Student: The target is a CheW-like domain-containing protein from an unclassified Clostridium, possibly just one domain: MNREKEGCRMEIETARELLCFSSDGAYYAVDFLDIVEICIHIRLQFVPRQPEHFCGVFYYKGMIVPVVRLGGRREEMPDGNATVLVVKGKPDLFGILLPGSPWMESVEEKHLAKDHSGAVIPERWAAKGIYWKHDRMICLLDIDRSKEMLSADVRI

The starting minibinder is: GKKAKKLIDKLKSLLSEFLDFAKKNGFSPENMYLKNIAGGPKRDIKALKETKDEKEKKKLEKYLEEQIEWLEKNIDDFKQEKLIKKQ

Structure prediction before any mutation:
């Protein structure tokens, strides 16, 4: 419900810029503030015996960046022409393999519907909520929580 | 039988060396890269210990060999400070 009756409050509407992409018939977004860079033509380095969602690693400005895909299905490495969305995960960076061409949307932060029970959220990913834009349901990914869920158990 | 045990012991040793070096250089145990490096070996070692299928045993032994080779190479790169940068 629009709360324009609160017009005695003089606040600037806060816009949120989203990088959007489609995967398996659903729409997802990453907050532009969580994005470090979109890297194209990336050749991922193979790491043996990794979980299905792990695509490999690549060197990024002196760092090794692990790259993951949505959905978690095991696939062969991309043929040296991957597009990788590098995101700010605490404490480290990671990359998201983009399946196709992304686009930008501008939304108002207050319009985030936190109830995302109707959204398709891939295994090991978390969402902050959904935005409706141009009659599309766009699931805003929670990068920090998703990083925690994507990690393998390192105990020996 | 004896080959599998040697591979398991060697892989565990290399993995411990890699993770210990990363820890000494300030990497968190929650680091996604380190967790992913450890996860594959742990799963394959367990599977190799439990399987009775000879084909599966040979496949898992090859996986362990591949992981050993990868760790040997990357431990050298890690020590040269090319692979892992402290955040």
């Amino acid at each position: 419900m629009n709360r324009e009756k609160e017009g005695c409050r003089m606040e600037i509407e806060t816009a949120r810029e989203l990088l959007c992409f489609s995967s398996d018939g659903a729409y997802y977004a990453v907050d532009f503030l969580d994005i470090v860079e979109i890297c194209i033509h990336i050749r991922l380095q193979f790491v043996p015996r990794q979980p299905e969602h792990f695509c490999g690693v690549f060197y990024y400005k002196g760092m090794i960046v692990p790259v993951v895909r949505l959905g978690g299905r095991r696939e062969e490495m991309p043929d040296g022409n991957a597009t990788v969305l590098v995101v700010k995960g605490k404490p480290d960076l990671f990359g998201i393999l983009l399946p196709g061409s992304p686009w930008m949307e501008s939304v108002e932060e207050k319009h985030l519907a936190k109830d995302h029970s109707g959204a398709v959220i891939p295994e090991r990913w978390a969402a902050k909520g959904i935005y409706w834009k141009h009659d599309r349901m766009i699931c805003l990914l929670d990068i920090d929580r998703s990083k925690e869920m994507l990690s393998a158990d390192v105990r020996i | 039988g004896k080959k599998a045990k040697k591979l398991i012991d060697k892989l565990k040793s290399l993995l411990s060396e890699f993770l210990d070096f990363a820890k000494k250089n300030g990497f968190s145990p929650e680091n996604m890269y380190l967790k992913n490096i450890a996860g594959g070996p742990k799963r394959d070692i367990k599977a190799l210990k439990e399987t009775k299928d000879e084909k599966e045993k040979k496949k898992l032994e090859k996986y362990l060999e591949e992981q050993i080779e990868w760790l040997e190479k990357n431990i050298d790169d890690f020590k040269q400070e090319k692979l892992i940068k402290k955040q």

What does the site look like?

Tutor: The target offers nonpolar side chains on strands, including Val57, Ile64, Pro66 and Phe94, and on loops, including Val47, Pro48 and Phe54. Its Arg49, Asp92 and Lys147 add charge, and its tail ends at Ile156. All structures and binding changes here are computed, not measured. The starting binder has no reliable placement on the target.

Student: Would you expect Glu30Thr + Met32Ile in the binder to destabilise the complex?

Tutor: No, predicted stability stays about the same, so the start remains the current lead. Thr30, in a loop, grazes target Pro91 and Asp92, while Ile32, in helix 2, rests against target Ser151. These contacts bring no clear gain.

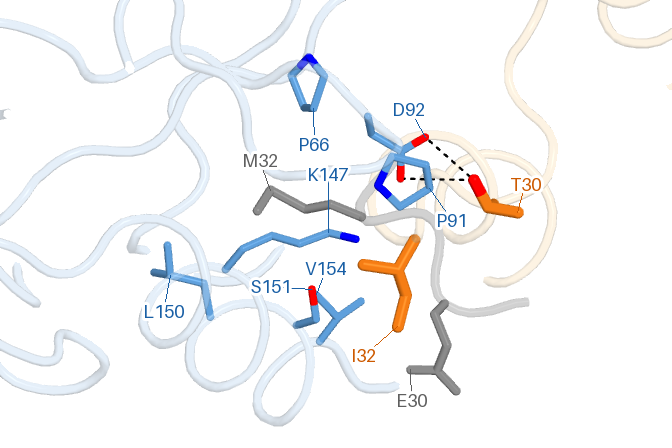
Glu30Thr + Met32Ile is shown with old side chains gray, new ones orange and target residues blue, including Pro91, Asp92 and Ser151. Dashes in these pictures mark polar contacts in a single prediction; the description keeps to bonds found in a majority of the models.

Student: Is Tyr33Arg predicted to bind more strongly or more weakly than the current lead?

Tutor: More weakly. This helix 2 edit trades an aromatic ring for a flexible, charged chain, but neither version docks reliably, so contacts cannot explain the loss.

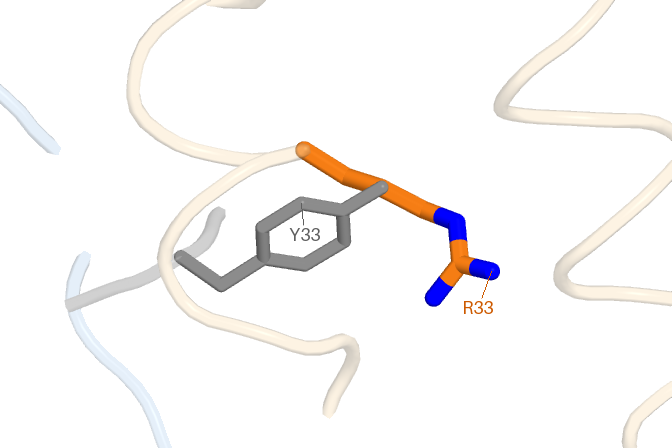
Tyr33Arg is shown with the old binder overlaid on the new pose and no target residue near enough to draw.

Student: Does Lys35Leu + Ile37His reduce binding?

Tutor: Yes, predicted binding falls. Helix 2 loses a charge at one position and gains a polar ring at the other. Placement remains uncertain, and neither edit can be singled out.

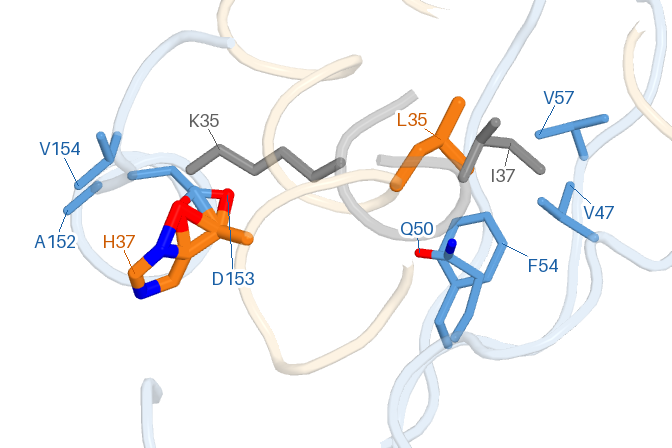
Lys35Leu + Ile37His is shown near target Gln50, Phe54 and Val154, with the old binder overlaid on the new pose.

Student: Would you expect Ile84Leu + Gln87His to destabilise the complex?

Tutor: No, modelled stability is about level, and the current lead stays. One edit reshapes a nonpolar side chain in helix 3, and the other changes the binder's terminal residue. Neither has dependable contacts to interpret.

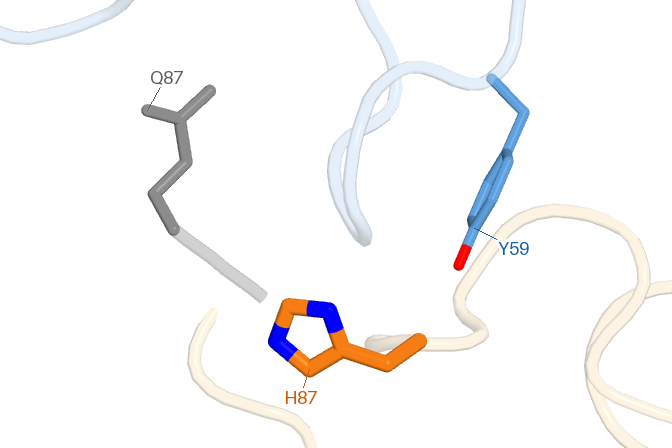
Gln87His is shown near target Tyr59, with the old binder overlaid on the new pose.

Student: Is Glu56Arg + Trp70Tyr a stronger or weaker binder in the predictions?

Tutor: Much stronger, and it becomes the current lead. The binder now has a defined pose. Both edits lie in helix 3, where Tyr70 sits against target Val47 and Pro48, while Arg56 makes no lasting target contact. The smaller ring may fit that nonpolar loop better, though the charge reversal could also contribute.

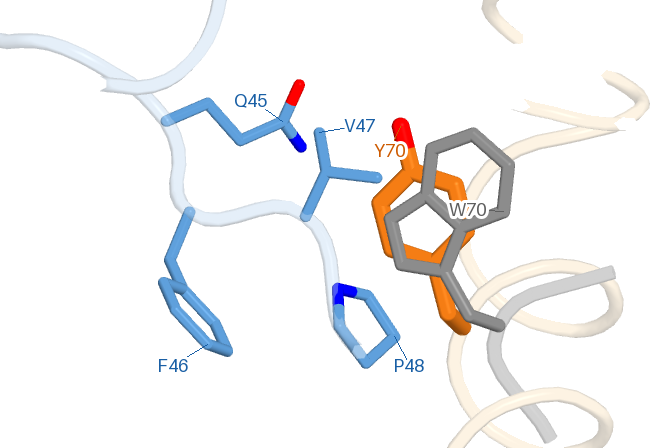
Trp70Tyr is shown with target Phe46, Val47 and Pro48.

Student: Does Asn36Ser + Tyr63Glu reduce binding?

Tutor: Yes, it is predicted to. In helix 2, Ser36 keeps the contact Asn36 has with target Phe54 and hydrogen-bonds to target Gln50. In helix 3, Tyr63 lies against target Arg49, whereas Glu63 hardly reaches it despite the opposite charge. Binder Glu30 also loses its packing with target Pro91. Removing the ring may be the cost, but the edits are not separated.

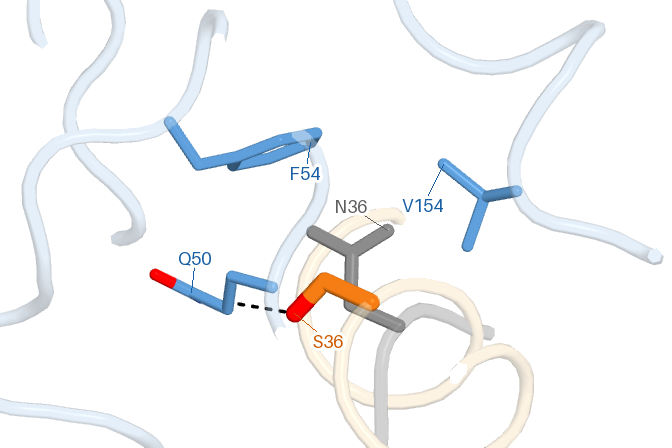
Asn36Ser is shown with target Gln50, Phe54 and Val154.

Student: Would you expect Arg43Leu + Phe78Leu to destabilise the complex?

Tutor: Yes, the predicted loss is large, and the pose becomes uncertain. In the current lead, Arg43 in helix 2 only brushes target Ile156, while Phe78 in helix 3 nestles against target Tyr59 and Ile64. Leucine may cover that patch less well, although losing the arginine could matter too.

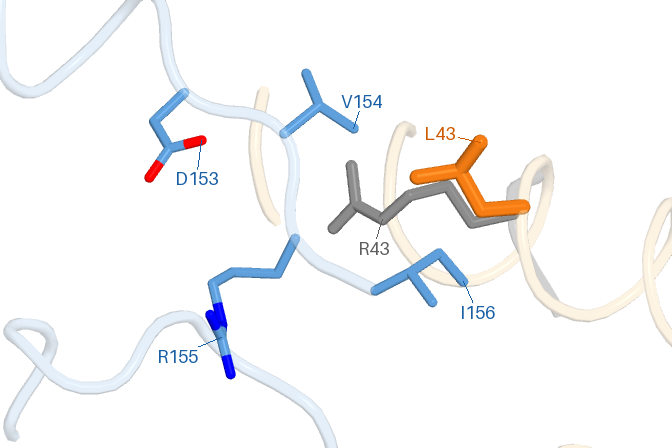
Arg43Leu is shown with target Asp153, Val154, Arg155 and Ile156.

Student: Is Gln67Leu + Lys85Phe expected to be stronger or weaker than the current lead?

Tutor: Weaker. In helix 3, Gln67 leans on target Arg49, but Leu67 only skims target Pro48. Lys85 grazes target Gly62, while Phe85 finds no steady partner. New contacts elsewhere, including binder Tyr33 with target Val47, do not compensate. The added nonpolar side chains seem to find little to cover.

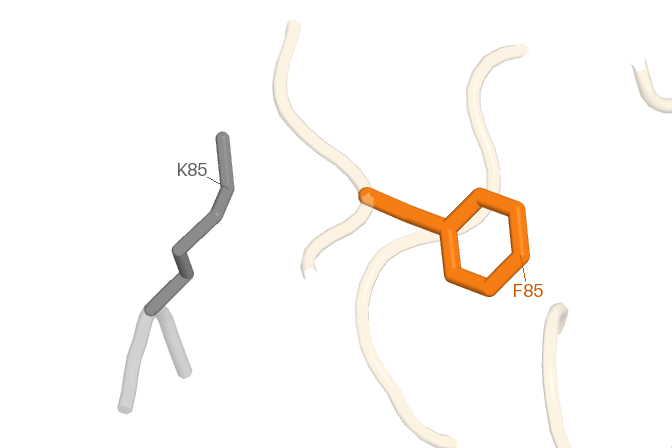
Lys85Phe is shown with the old binder overlaid on the new pose and no target residue within drawing range.

Student: Does Tyr33His reduce binding?

Tutor: Yes, computed binding drops. Tyr33 fits against target Val57, Ile64 and Pro66, and with histidine the binder has no clear placement. That nonpolar patch probably suits tyrosine better than a smaller, more polar ring or the charged arginine tried earlier.

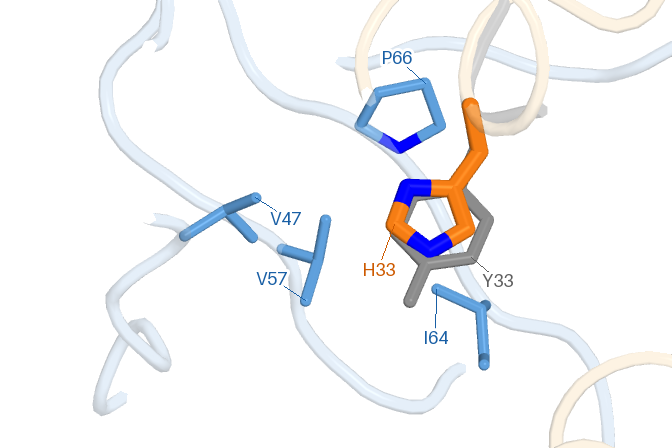
Tyr33His is shown with target Val57, Ile64 and Pro66.

Student: Would you expect Glu30Thr alone to destabilise the complex?

Tutor: No, it is predicted to stabilise it greatly, and it joins the current lead. Thr30 gives up packing with target Pro91, keeps the backbone hydrogen bond to target Lys147, and adds a side-chain bond to it. The short hydroxyl group may help seat the loop. Binder Met32 and Asn36 leave target Phe54, gaining contacts with target Ser151 and Ala152 respectively, and binder Leu34 meets target Ile156. The earlier Glu30Thr trial includes Met32Ile and lacks Glu56Arg + Trp70Tyr, and either difference might mask the benefit.

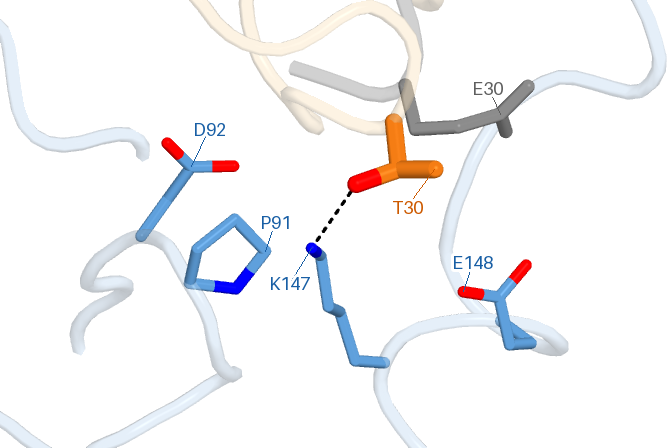
Glu30Thr is shown with target Pro91, Asp92 and Lys147.

Student: Is Phe27Asn + Tyr33His a stronger or weaker predicted binder?

Tutor: Far weaker, with no settled pose. Phe27, in a loop, has no persistent target contact, while Tyr33 covers the target's nonpolar strand patch. Tyr33His alone is unfavorable, so it probably contributes, but Phe27Asn may add to the loss.

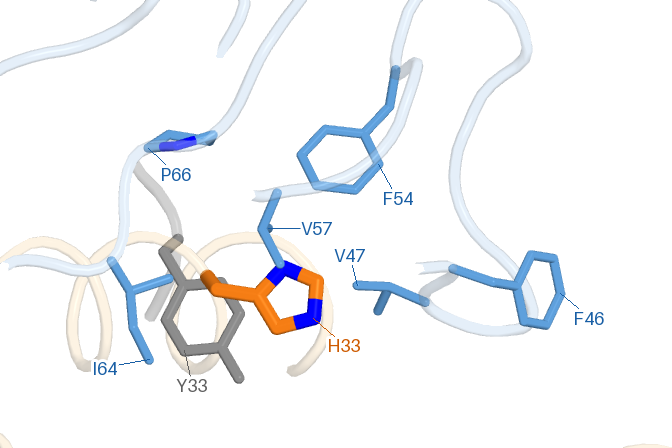
Tyr33His is shown near target Val57, Ile64 and Pro66, with the variant overlaid on the earlier pose.

Student: Does Lys35Glu reduce binding?

Tutor: Yes, predicted binding falls sharply, and docking becomes unreliable. Lys35 lies along target Ser151, Val154 and Ile156. Glutamate is shorter and oppositely charged. Leucine here also belongs to a losing pair, so length and positive charge may both matter.

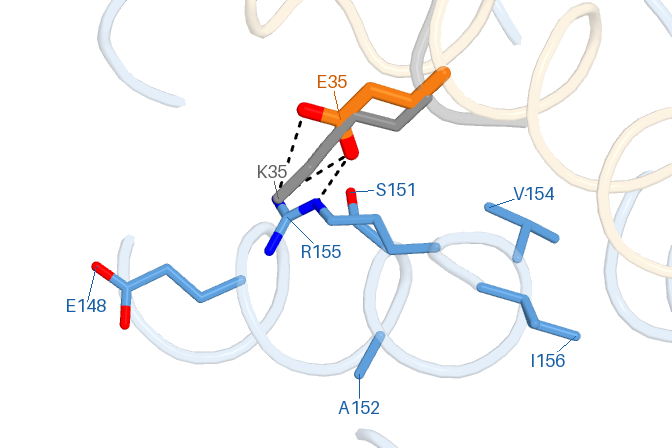
Lys35Glu is shown with target Glu148, Ser151, Val154 and Ile156.

Student: Would you expect Asn31Asp + Met32Lys to destabilise the complex?

Tutor: Yes, severely in the model, leaving no trustworthy pose. Loop residue Asn31 hydrogen-bonds to target Asp92, which aspartate might repel. Met32 tucks among target Pro66, Phe94, Lys147, Leu150 and Ser151, where lysine would bring charge into largely nonpolar surroundings. Either edit could be responsible.

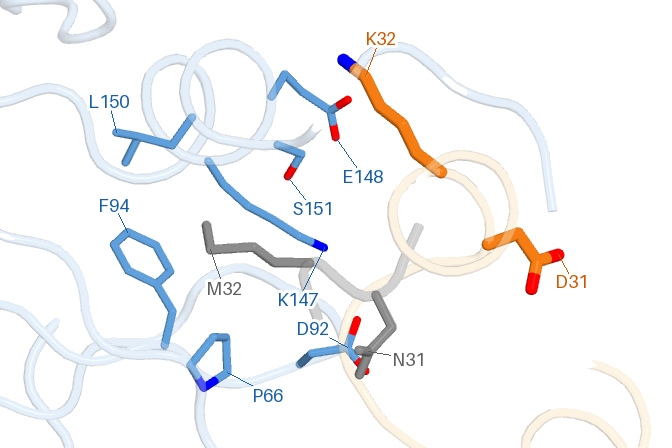
Asn31Asp + Met32Lys is shown near target Asp92, Phe94 and Leu150, with the variant overlaid on the earlier pose.

Student: Is Gly40Ala + Tyr63Phe predicted to be stronger or weaker?

Tutor: Stronger, and both edits enter the current lead. In helix 2, Gly40 scarcely meets target Arg49, while Ala40 presses against it. Phe63 keeps the ring's contact with that arginine, and binder Asn36 regains target Phe54. Alanine may add packing and steady the helix, and the tyrosine hydroxyl seems dispensable, but the gain belongs to the pair.

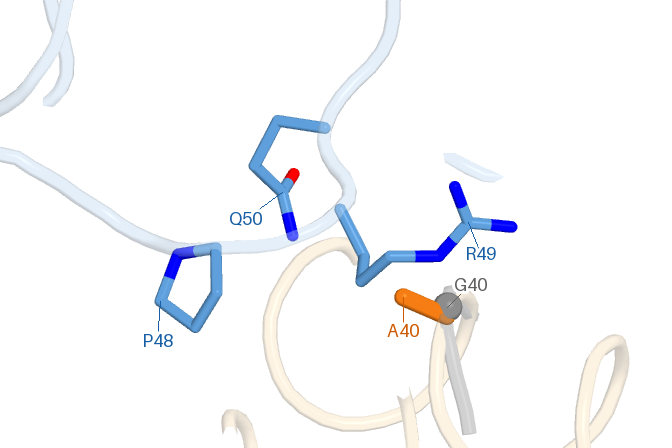
Gly40Ala is shown with target Pro48, Arg49 and Gln50.

Student: Does Asn36Tyr + Leu83Lys reduce binding?

Tutor: Yes, the predicted drop is large. Tyr36 loses the asparagine's hydrogen bond to target Ala152 but reaches target Pro51, His53, Pro66 and Leu150. The pose shifts: binder Ser28 bonds to the backbone of target Gly62 and Ile64, while binder Thr30 loses its bonds to target Lys147. Position 83, in helix 3, has no steady target contact either way. The bulky ring may displace a better arrangement, though Leu83Lys could also affect the fold.

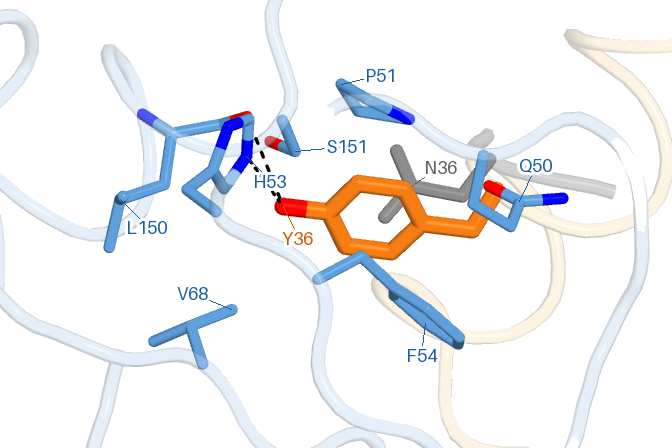
Asn36Tyr is shown with target Gln50, His53, Phe54 and Leu150.

Student: Which design is best overall?

Tutor: The one carrying Glu30Thr + Gly40Ala + Glu56Arg + Tyr63Phe + Trp70Tyr. It has a confidently modelled interface and is predicted to bind far better than the start: GKKAKKLIDKLKSLLSEFLDFAKKNGFSPTNMYLKNIAGAPKRDIKALKETKDEKRKKKLEKFLEEQIEYLEKNIDDFKQEKLIKKQ

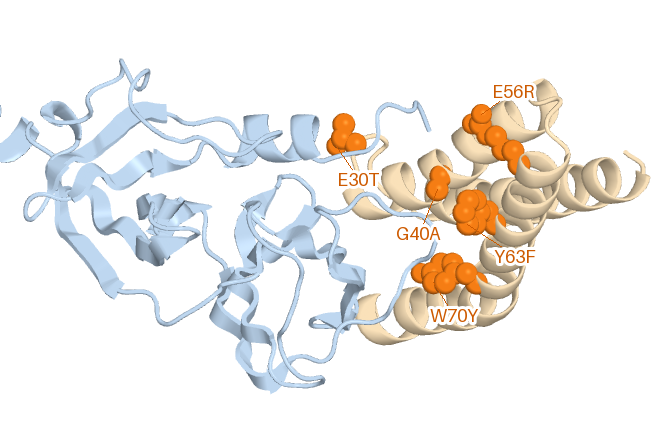
The final complex is shown with the target pale blue, the binder pale orange and side chains that differ from the start as orange spheres.

Student: What does this target want from a binder?

Tutor: The predictions favor small, neutral hydrogen-bonding residues in the binder's loop, with Thr30 facing target Lys147 and Asn31 facing target Asp92. In helix 2, they favor Met32 and Tyr33 on the target's nonpolar strands, with long Lys35 and compact Asn36 along its tail. Binder Ala40, Phe63 and Gln67 surround target Arg49, which forms a salt bridge with binder Asp44, a position no trial varies. Aromatic Tyr70 covers target Val47 and Pro48, and binder Phe78 covers target Tyr59 and Ile64.

They disfavor histidine or arginine at binder position 33 and glutamate at 35. Less certainly, since the evidence comes from paired edits, they disfavor charge at 31, 32 or 63, serine or tyrosine at 36, and leucine at 67 or 78.